The surface this binder covers is built mostly from two helices and an edge of β-strand, and it mixes charge with grease. Acidic and basic side chains stand beside isoleucine, phenylalanine and tyrosine, so a good partner has to offer both matching charges and nonpolar or aromatic contact. The target is a DUF503 domain-containing protein from Anaerolineae, and the binder is an antibody Fv, a VH paired with a VL. The structures and the verdicts on binding here are all computed; no laboratory measurement of affinity supports them.

Target sequence: MICVLECRFILPGCSSLKEKRSQVKPLINRLQREFNLSASEIDLQDIHDQAVIGCALISPDRVFMEKVMQRVVIFIEAYWKNMQLVDYKIEFY

Starting binder, VH and VL: VH: EVQLVESGGGLVQPGGSLRLSCAASGFTSNRYYVNWVRQAPGKGLEWVGFIYIRGTMTTTEYSTSVKGRFTISRDNSKNTLYLQMNSLRAEDTAVYYCARREFPPTRYFWGQGTLVTVSS VL: DIQMTQSPSSLSASVGDRVTITCRASSSRGINHWYQQKPGKAPKLLIYDASSLYSGVPSRFSGSGSGTDYTLTISSLQPEDFATYYCQQDLYDSTTFGQGTKLEIK

Predicted structure:
Amino acid sequence: MICVLECRFILPGCSSLKEKRSQVKPLINRLQREFNLSASEIDLQDIHDQAVIGCALISPDRVFMEKVMQRVVIFIEAYWKNMQLVDYKIEFY
Amino acid sequence: EVQLVESGGGLVQPGGSLRLSCAASGFTSNRYYVNWVRQAPGKGLEWVGFIYIRGTMTTTEYSTSVKGRFTISRDNSKNTLYLQMNSLRAEDTAVYYCARREFPPTRYFWGQGTLVTVSS
Amino acid sequence: DIQMTQSPSSLSASVGDRVTITCRASSSRGINHWYQQKPGKAPKLLIYDASSLYSGVPSRFSGSGSGTDYTLTISSLQPEDFATYYCQQDLYDSTTFGQGTKLEIK
Repeated sequence: MICVLECRFILPGCSSLKEKRSQVKPLINRLQREFNLSASEIDLQDIHDQAVIGCALISPDRVFMEKVMQRVVIFIEAYWKNMQLVDYKIEFY
Repeated sequence: EVQLVESGGGLVQPGGSLRLSCAASGFTSNRYYVNWVRQAPGKGLEWVGFIYIRGTMTTTEYSTSVKGRFTISRDNSKNTLYLQMNSLRAEDTAVYYCARREFPPTRYFWGQGTLVTVSS
Repeated sequence: DIQMTQSPSSLSASVGDRVTITCRASSSRGINHWYQQKPGKAPKLLIYDASSLYSGVPSRFSGSGSGTDYTLTISSLQPEDFATYYCQQDLYDSTTFGQGTKLEIK
């Protein structure tokens, strides 16, 4: 099975794509290292104050994958202060 | 005026069960943790577990000392959280606090605690 | 699982003293907070996110540190500061408190 988390963000006060990339890239790298998952910016790449980041896991264990994605949401919301999580969804394939 | 009030403490025999309540009033945030934290008489603070709430998402985490025995849940009204304690042991004797952390703005709130005594 | 070690476990000091309490985490993964607790009372947050002063807390309290080593400092001790102090390392899947530091009047 594949579990996908899609997270939509705003970046308050971010005024350029260069500034956006300097904020988004560290988050993606940290998510990959901390949670051992695939992560990438998957939409809104040309919008300087918004981002959509996708995370993905493959496992036979749906409950495990959902728990990991819930922990990702907690990590972002509680501990990643320079980006505001507006919305997310968790899907299984 | 916001309030957190724990209740449901009391005397229980080893192997027994007890359900604690954490009643919240006056809160408007839909993004928060509530931790259960206990303190044995004369001892330090020990984390028991938390429930994280973001809109309709709820997720729980537990310390290794209580995992499999304790369960955190929320009632249908969303105003009260529960700590269901099963297979109680003497070492579970403590004052139990609920502690709420909100995002954003960052706010912290603690209840007054409720005493649980596990004794023959 | 993060383990926390506070130092010292107890301390005697006089009003006006500068007091420093330290906290060492077994991992750099979490975020550090500091609490004050008086007998018979719930803990009160002093410092969150290692160095942010919580609303209503006097400016004589300060926090510093990163990674695994954190410090709470009281710049000029007041009579109401005699209490037990706890550090907390907080993470998305767990949290851990230090064992406490009892601060007593000399």

Residues are numbered sequentially along each chain, not by an antibody scheme. On the target, E34 and F35 lie on one helix, K67 to Y79 on another, K81 in a loop, and L85 to Y88 on a strand. In the starting design, VH covers I74, E77 and the strand, while VL reaches E34, F35, R71, Y79 and K81. This design is the first template, and each step is judged against the template of the moment.

Step 1 combines VH R54H in CDR-H2, VH F103Y in CDR-H3 and VL Y92I in CDR-L3. Together they are predicted to destabilize the complex severely, so the template stays. R54 has a salt bridge with target E77 and an H-bond to the backbone of L85; H54 keeps only Y88. Y103 still packs on A78 and adds E77. Y92 H-bonds to E34 and packs on E34, F35, R71, I74 and F75, whereas I92 keeps just R71 and I74. Lost charge pairing and lost aromatic contact are both plausible causes, and the step can't separate them.

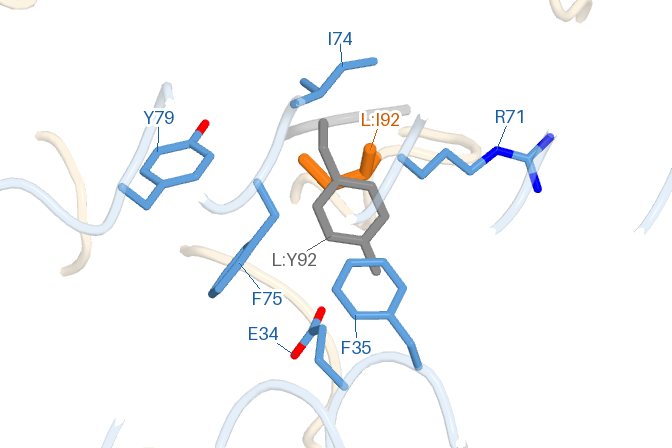
VL Y92I near target residues E34, F35, R71, I74, F75 and Y79, with the old side chain gray, the new one orange and the target blue. Only one of the repeated predictions is pictured each time, with dashes for its possible hydrogen bonds; the discussion ignores those that don't recur across predictions.

Step 2 is a single mutation in CDR-L1, VL I31M. It is predicted to be tolerated, with binding essentially unchanged, and the template stays. Both I31 and M31 pack on target Y79, so one nonpolar side chain probably just stands in for another.

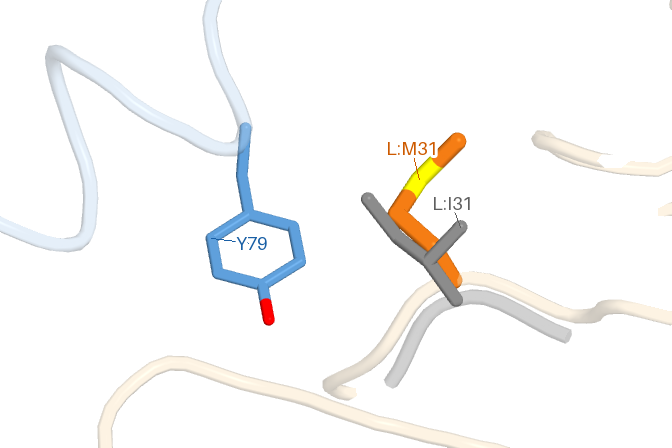
VL I31M beside target residue Y79.

Step 3 brings VH Y52R in CDR-H2, VH R101K in CDR-H3 and VL D93P in CDR-L3. The set is predicted to be highly damaging and is not kept. In the template, Y52 packs on target I74, R101 lies at the margin near A78 and Y79, and D93 packs on R71. The model can't place the variant with confidence, so its new contacts are unknown. Swapping an acid for proline beside basic R71 may hurt, but so may either of the other changes.

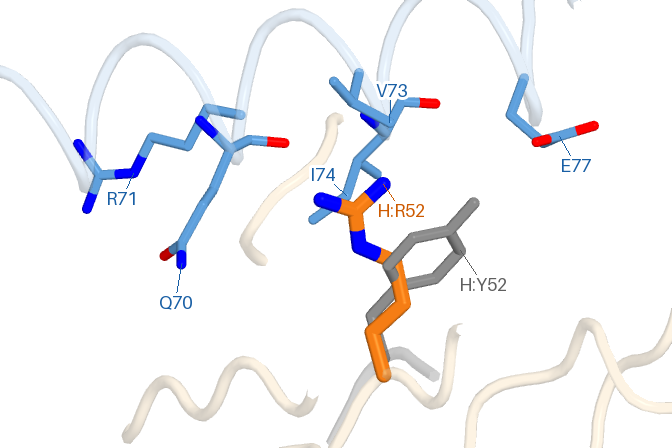
VH Y52R laid onto the earlier design's pose, with target residues Q70, R71, V73, I74 and E77.

Step 4 tests VH R54A alone. Binding is predicted to stay about the same, and the template is unchanged. The salt bridge with target E77 and the H-bond to the backbone of L85 both vanish; A54 packs on Y88, and its own backbone H-bonds to that residue. VH R31 still pairs with E77, which may be why losing one arginine costs so little.

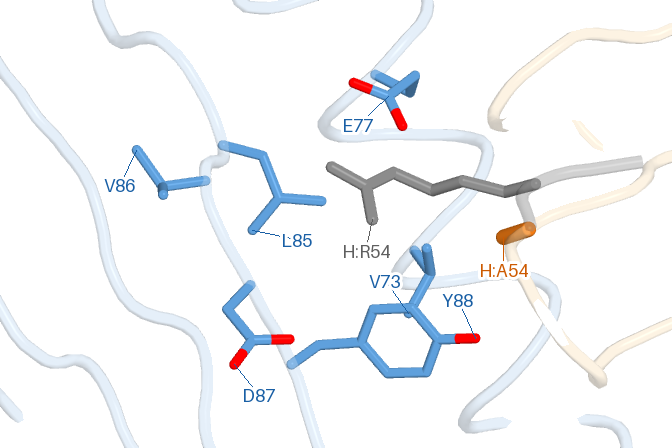
VH R54A with target residues V73, E77, L85, V86, D87 and Y88.

Step 5 joins VH P105I in CDR-H3, VL I31E in CDR-L1 and VL L91M in CDR-L3. The trio is predicted to improve binding, and all three mutations enter the template. E31 still packs on target Y79 and adds a salt bridge with K81. M91 packs on F75 and Y79, and its backbone H-bonds to Y79, where L91 had only marginal contact. Residue 105 has no steady contact before or after. An acid facing a lysine is a sensible source of the gain, though the credit stays shared.

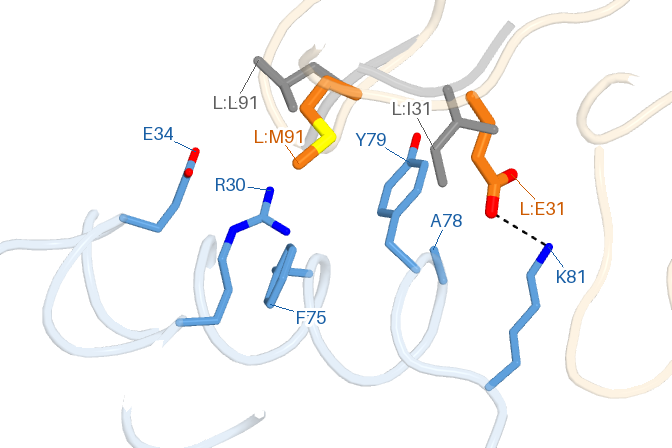
VL I31E and L91M near target residues R30, E34, F75, A78, Y79 and K81.

Step 6 makes one conservative mutation in CDR-H3, VH E102D. No real change in binding is predicted, so the template stays. Neither acid holds a steady contact with the target, and the charge is the same, which fits a neutral result. Small shifts occur elsewhere, such as the loss of an H-bond between VH Y33 and target Y79.

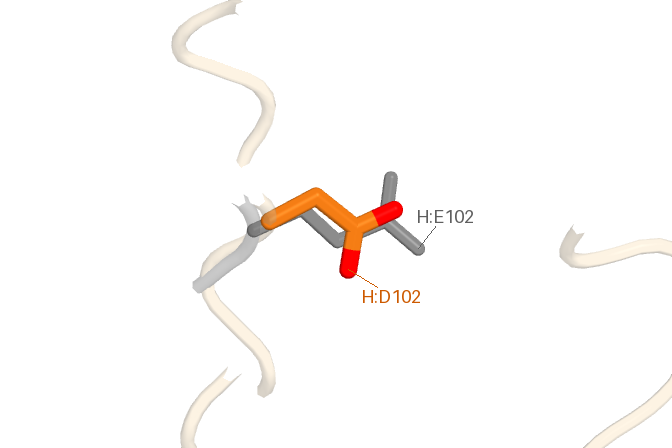
VH E102D, with no target residue close enough to be drawn.

Step 7 combines VH Y52F, VH R101Y and VL Y92V. It is predicted to impair binding badly, and nothing is carried forward. In the template, Y52 packs on target I74 and H-bonds to E77, R101 sits near K81 with the same charge, and Y92 holds E34 and its neighbors. The variant has no reliable pose. Phenylalanine and valine both lack tyrosine's hydroxyl, so lost H-bonds are a reasonable suspicion, no more.

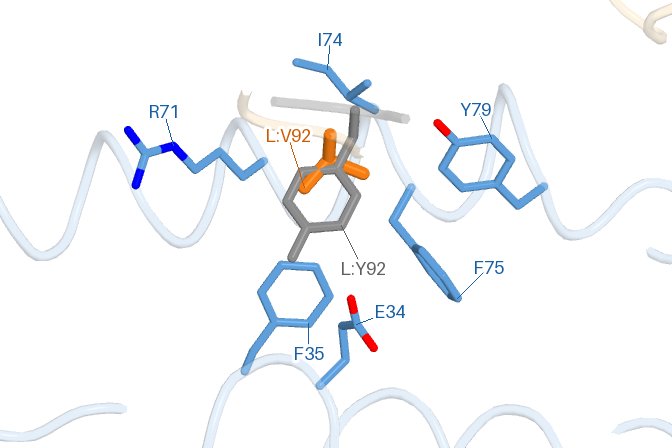
VL Y92V with target residues E34, F35, R71, I74, F75 and Y79.

Step 8 carries VH T58V in CDR-H2, VH E102D again, and VL N32L in CDR-L1. This set is predicted to be advantageous, and all three mutations join the template. Yet none of the new side chains has a steady contact with the target. Around them, VH F50 now packs on I74 and VH Y52 on E77. E102D was neutral alone, but the contacts don't show which change, or which combination, brings the gain.

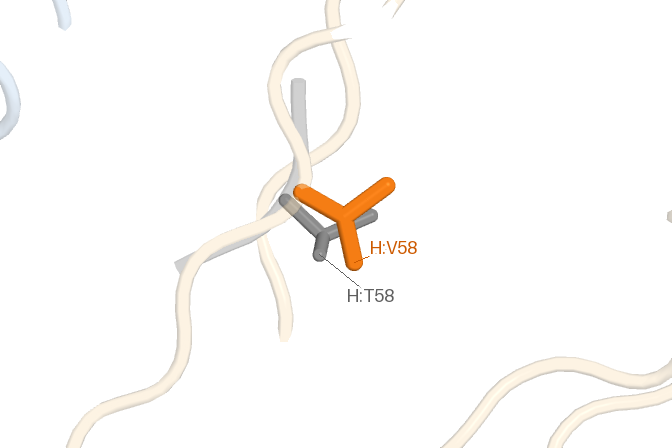
VH T58V, with no target residue close enough to be drawn.

Step 9 tries VH R31G in CDR-H1, VH F103N in CDR-H3 and VL Y92W in CDR-L3. Binding is predicted to be worse, and the template stands. G31 loses the salt bridge with target E77, and N103 keeps A78 but not E77. W92 packs broadly, even adding Y79, but lacks the H-bond to E34. Lost polar and charged partners may outweigh the larger ring, though the three effects remain tangled.

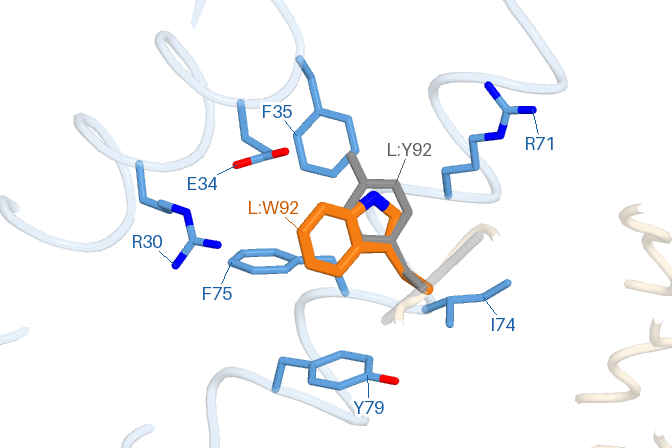
VL Y92W with target residues R30, E34, F35, R71, I74, F75 and Y79.

Step 10 puts in VH R54W, VH M57F and VL M91H. The combination is predicted to destabilize the complex, and it is dropped. W54 packs on V73, L85, V86, D87 and Y88 of the target but gives up the charge pair with E77. F57 keeps the contacts of M57, with Q70, V73 and Y88. H91 loses both its packing on F75 and its backbone H-bond to Y79, and the salt bridge between VL E31 and K81 goes too. Wider packing evidently doesn't make up for these losses.

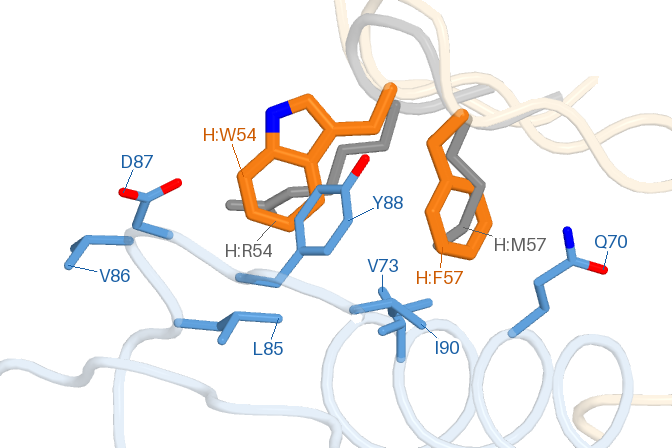
VH R54W and M57F with target residues Q70, V73, L85, V86, D87, Y88 and I90.

Step 11 pairs VH Y52F and VH F103Y with VL Y92L. A large loss of binding is predicted, leaving the template as it was. There, Y52 packs on target I74 and E77, F103 on E77 and A78, and Y92 makes its H-bond to E34 along with its wide packing. With no trustworthy pose for the variant, the cause stays open; L92 has neither ring nor hydroxyl, which may matter.

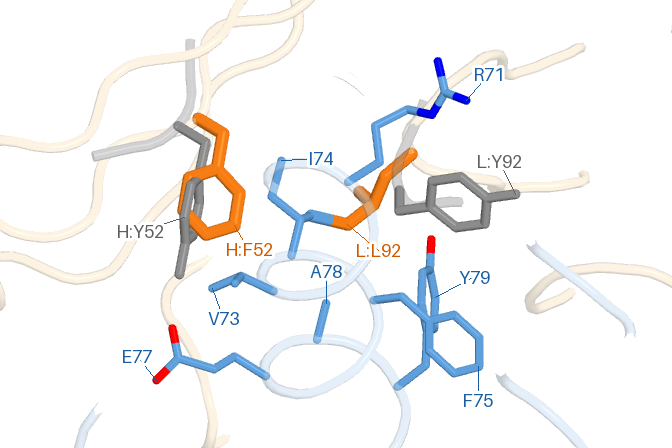
VL Y92L and VH Y52F with target residues R71, V73, I74, F75, E77, A78 and Y79.

Step 12 isolates VL Y92I. On its own it is predicted to be severely damaging, so the template keeps Y92. I92 still packs on F35, R71, I74, F75 and Y79 of the target, and its backbone H-bonds to Y79. What disappears is the contact with E34, H-bond included. Nonpolar packing alone seems not to replace a side chain that is both aromatic and polar.

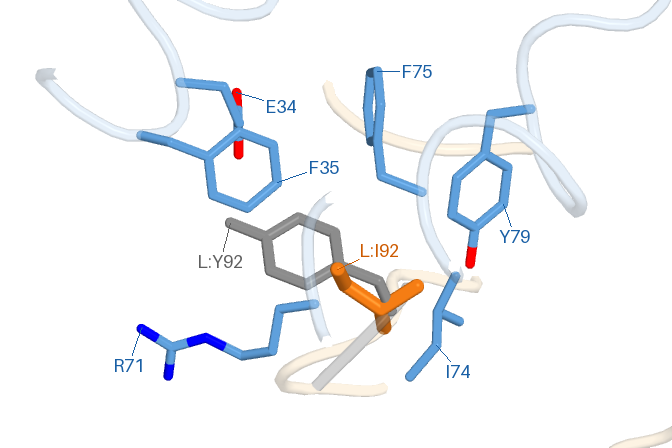
VL Y92I alone, with target residues E34, F35, R71, I74, F75 and Y79.

Step 13 asks the same of VL Y92M. Again binding is predicted to fall sharply, and the mutation is rejected. M92 packs on E34, F35 and F75 and gains a backbone H-bond to Y79, but it loses R71, I74 and the H-bond to E34. A flexible nonpolar chain appears to be no better a substitute than a branched one.

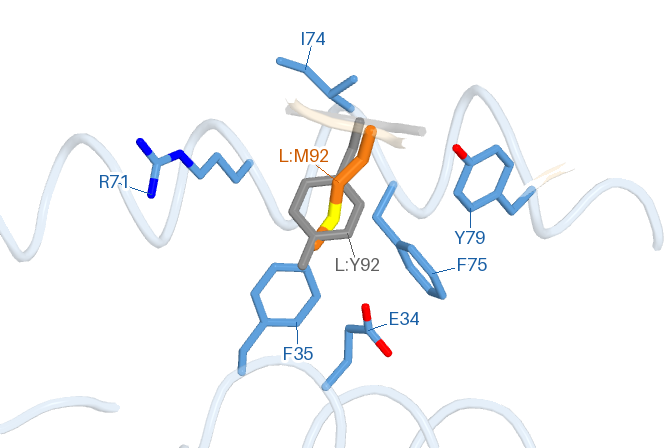
VL Y92M with target residues E34, F35, R71, I74, F75 and Y79.

Step 14 unites VH Y52I, VL D49N in CDR-L2 and VL Y92F. The complex is predicted to be strongly destabilized, and the template remains. I52 keeps target I74 but loses E77. N49 has no charge to pair with K81, so that salt bridge is gone. F92 retains the ring and much of the packing, but not the H-bond to E34. Each loss could contribute, and none is isolated.

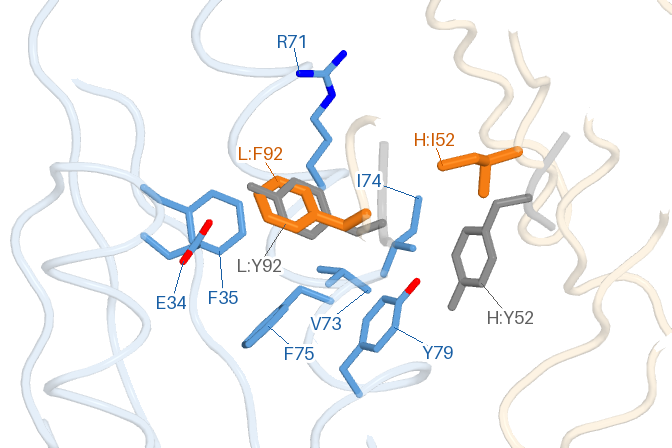
VL Y92F and VH Y52I with target residues E34, F35, R71, V73, I74, F75 and Y79.

Step 15 introduces VH Y33F in CDR-H1, VH R54Q and VL D93E. Together they are predicted to impair binding, and the template holds. F33 packs on target I74 and A78, more than Y33 managed. Q54 swaps the salt bridge with E77 for an H-bond and loses L85. E93 still packs on R71, with its charge intact. The weaker, uncharged link at 54 is one candidate, but R54A was neutral alone, so the case is thin.

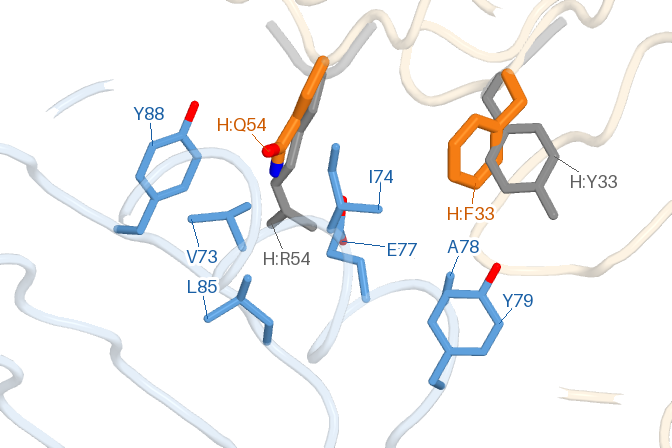
VH R54Q and Y33F with target residues V73, I74, E77, A78, Y79, L85 and Y88.

Step 16 changes one residue, VH Y33I. This mutation is predicted to improve binding, and it enters the template. The contacts explain little: Y33 only grazes A78 and Y79, and I33 only grazes I74. VH Y52 also gains packing on V73. A smaller nonpolar side chain may suit this spot better, but that is a guess.

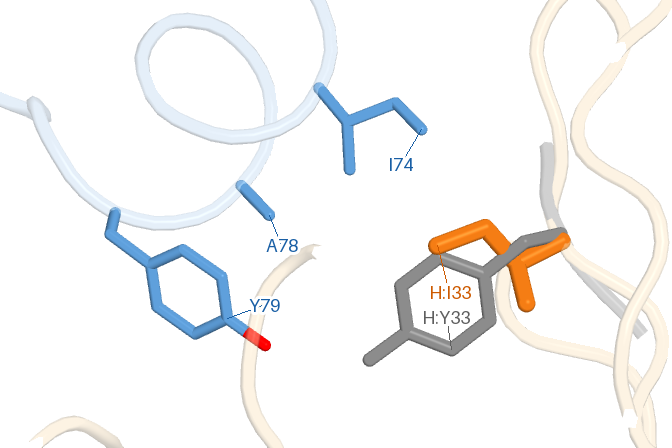
VH Y33I with target residues I74, A78 and Y79.

Step 17 returns to CDR-H2 with VH R54Y alone. It is predicted to be neutral, so R54 stays. Y54 packs on L85 and Y88 and H-bonds to the backbone of V86, while the salt bridge with E77 is lost. VH R31 keeps its own link to E77 and gains an H-bond to the backbone of L85, which may balance the account.

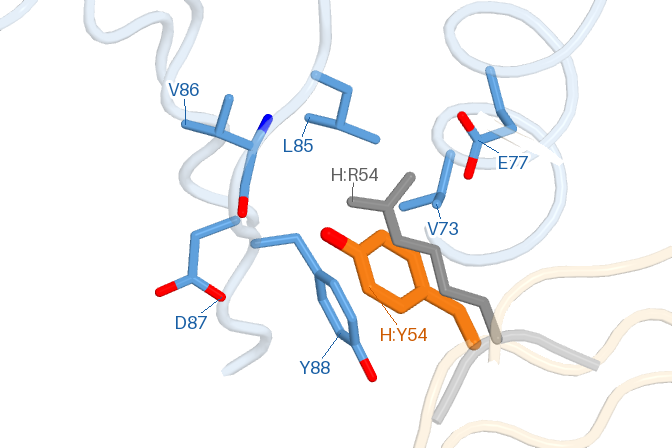
VH R54Y with target residues V73, E77, L85, V86, D87 and Y88.

The best design is therefore the template left by step 16. It carries VH Y33I, T58V, E102D and P105I with VL I31E, N32L and L91M, and it is predicted to bind far better than the starting design.

Final binder, VH and VL: VH: EVQLVESGGGLVQPGGSLRLSCAASGFTSNRYIVNWVRQAPGKGLEWVGFIYIRGTMVTTEYSTSVKGRFTISRDNSKNTLYLQMNSLRAEDTAVYYCARRDFPITRYFWGQGTLVTVSS VL: DIQMTQSPSSLSASVGDRVTITCRASSSRGELHWYQQKPGKAPKLLIYDASSLYSGVPSRFSGSGSGTDYTLTISSLQPEDFATYYCQQDMYDSTTFGQGTKLEIK

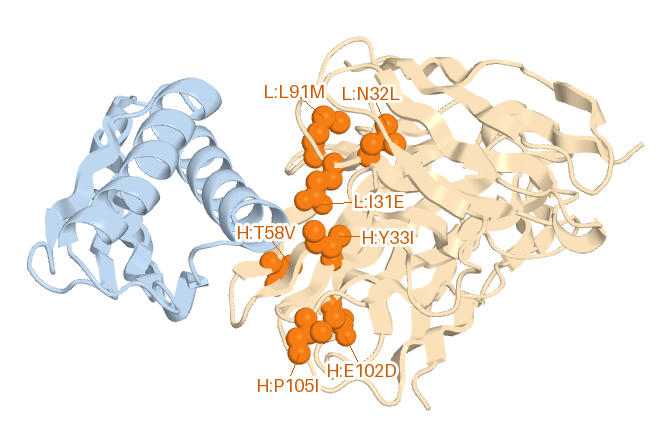
The whole final complex, with the target pale blue, the binder pale orange and the side chains that differ from the start shown as orange spheres.

What does this target want from a binder? The predictions speak most clearly at VL 92, which favors tyrosine: isoleucine and methionine each cost a great deal alone, and every other replacement tried there sat in a losing set. An aromatic ring that can also H-bond to E34 is the safest choice. At VL 31, facing Y79 and K81, a nonpolar residue is acceptable, and glutamate looks promising, though its gain came in company. VH 33 favors a compact isoleucine over tyrosine.

VH 54 is more forgiving than its contacts suggest, since alanine and tyrosine are both neutral there alone. Other positions rest on weaker evidence. VH Y52 beside I74 and E77, VH R31 opposite E77, and VL D49 opposite K81 all look worth keeping, but they were only ever changed alongside other residues. The same doubt covers VL D93 near R71, while VH E61, which pairs with K67 and R71, was never varied. The predictions favor keeping acids opposite the target's lysines and arginine, and at least one arginine near E77. They advise against trading Y92 for a purely nonpolar side chain, and against assuming that more packing makes up for a lost polar partner.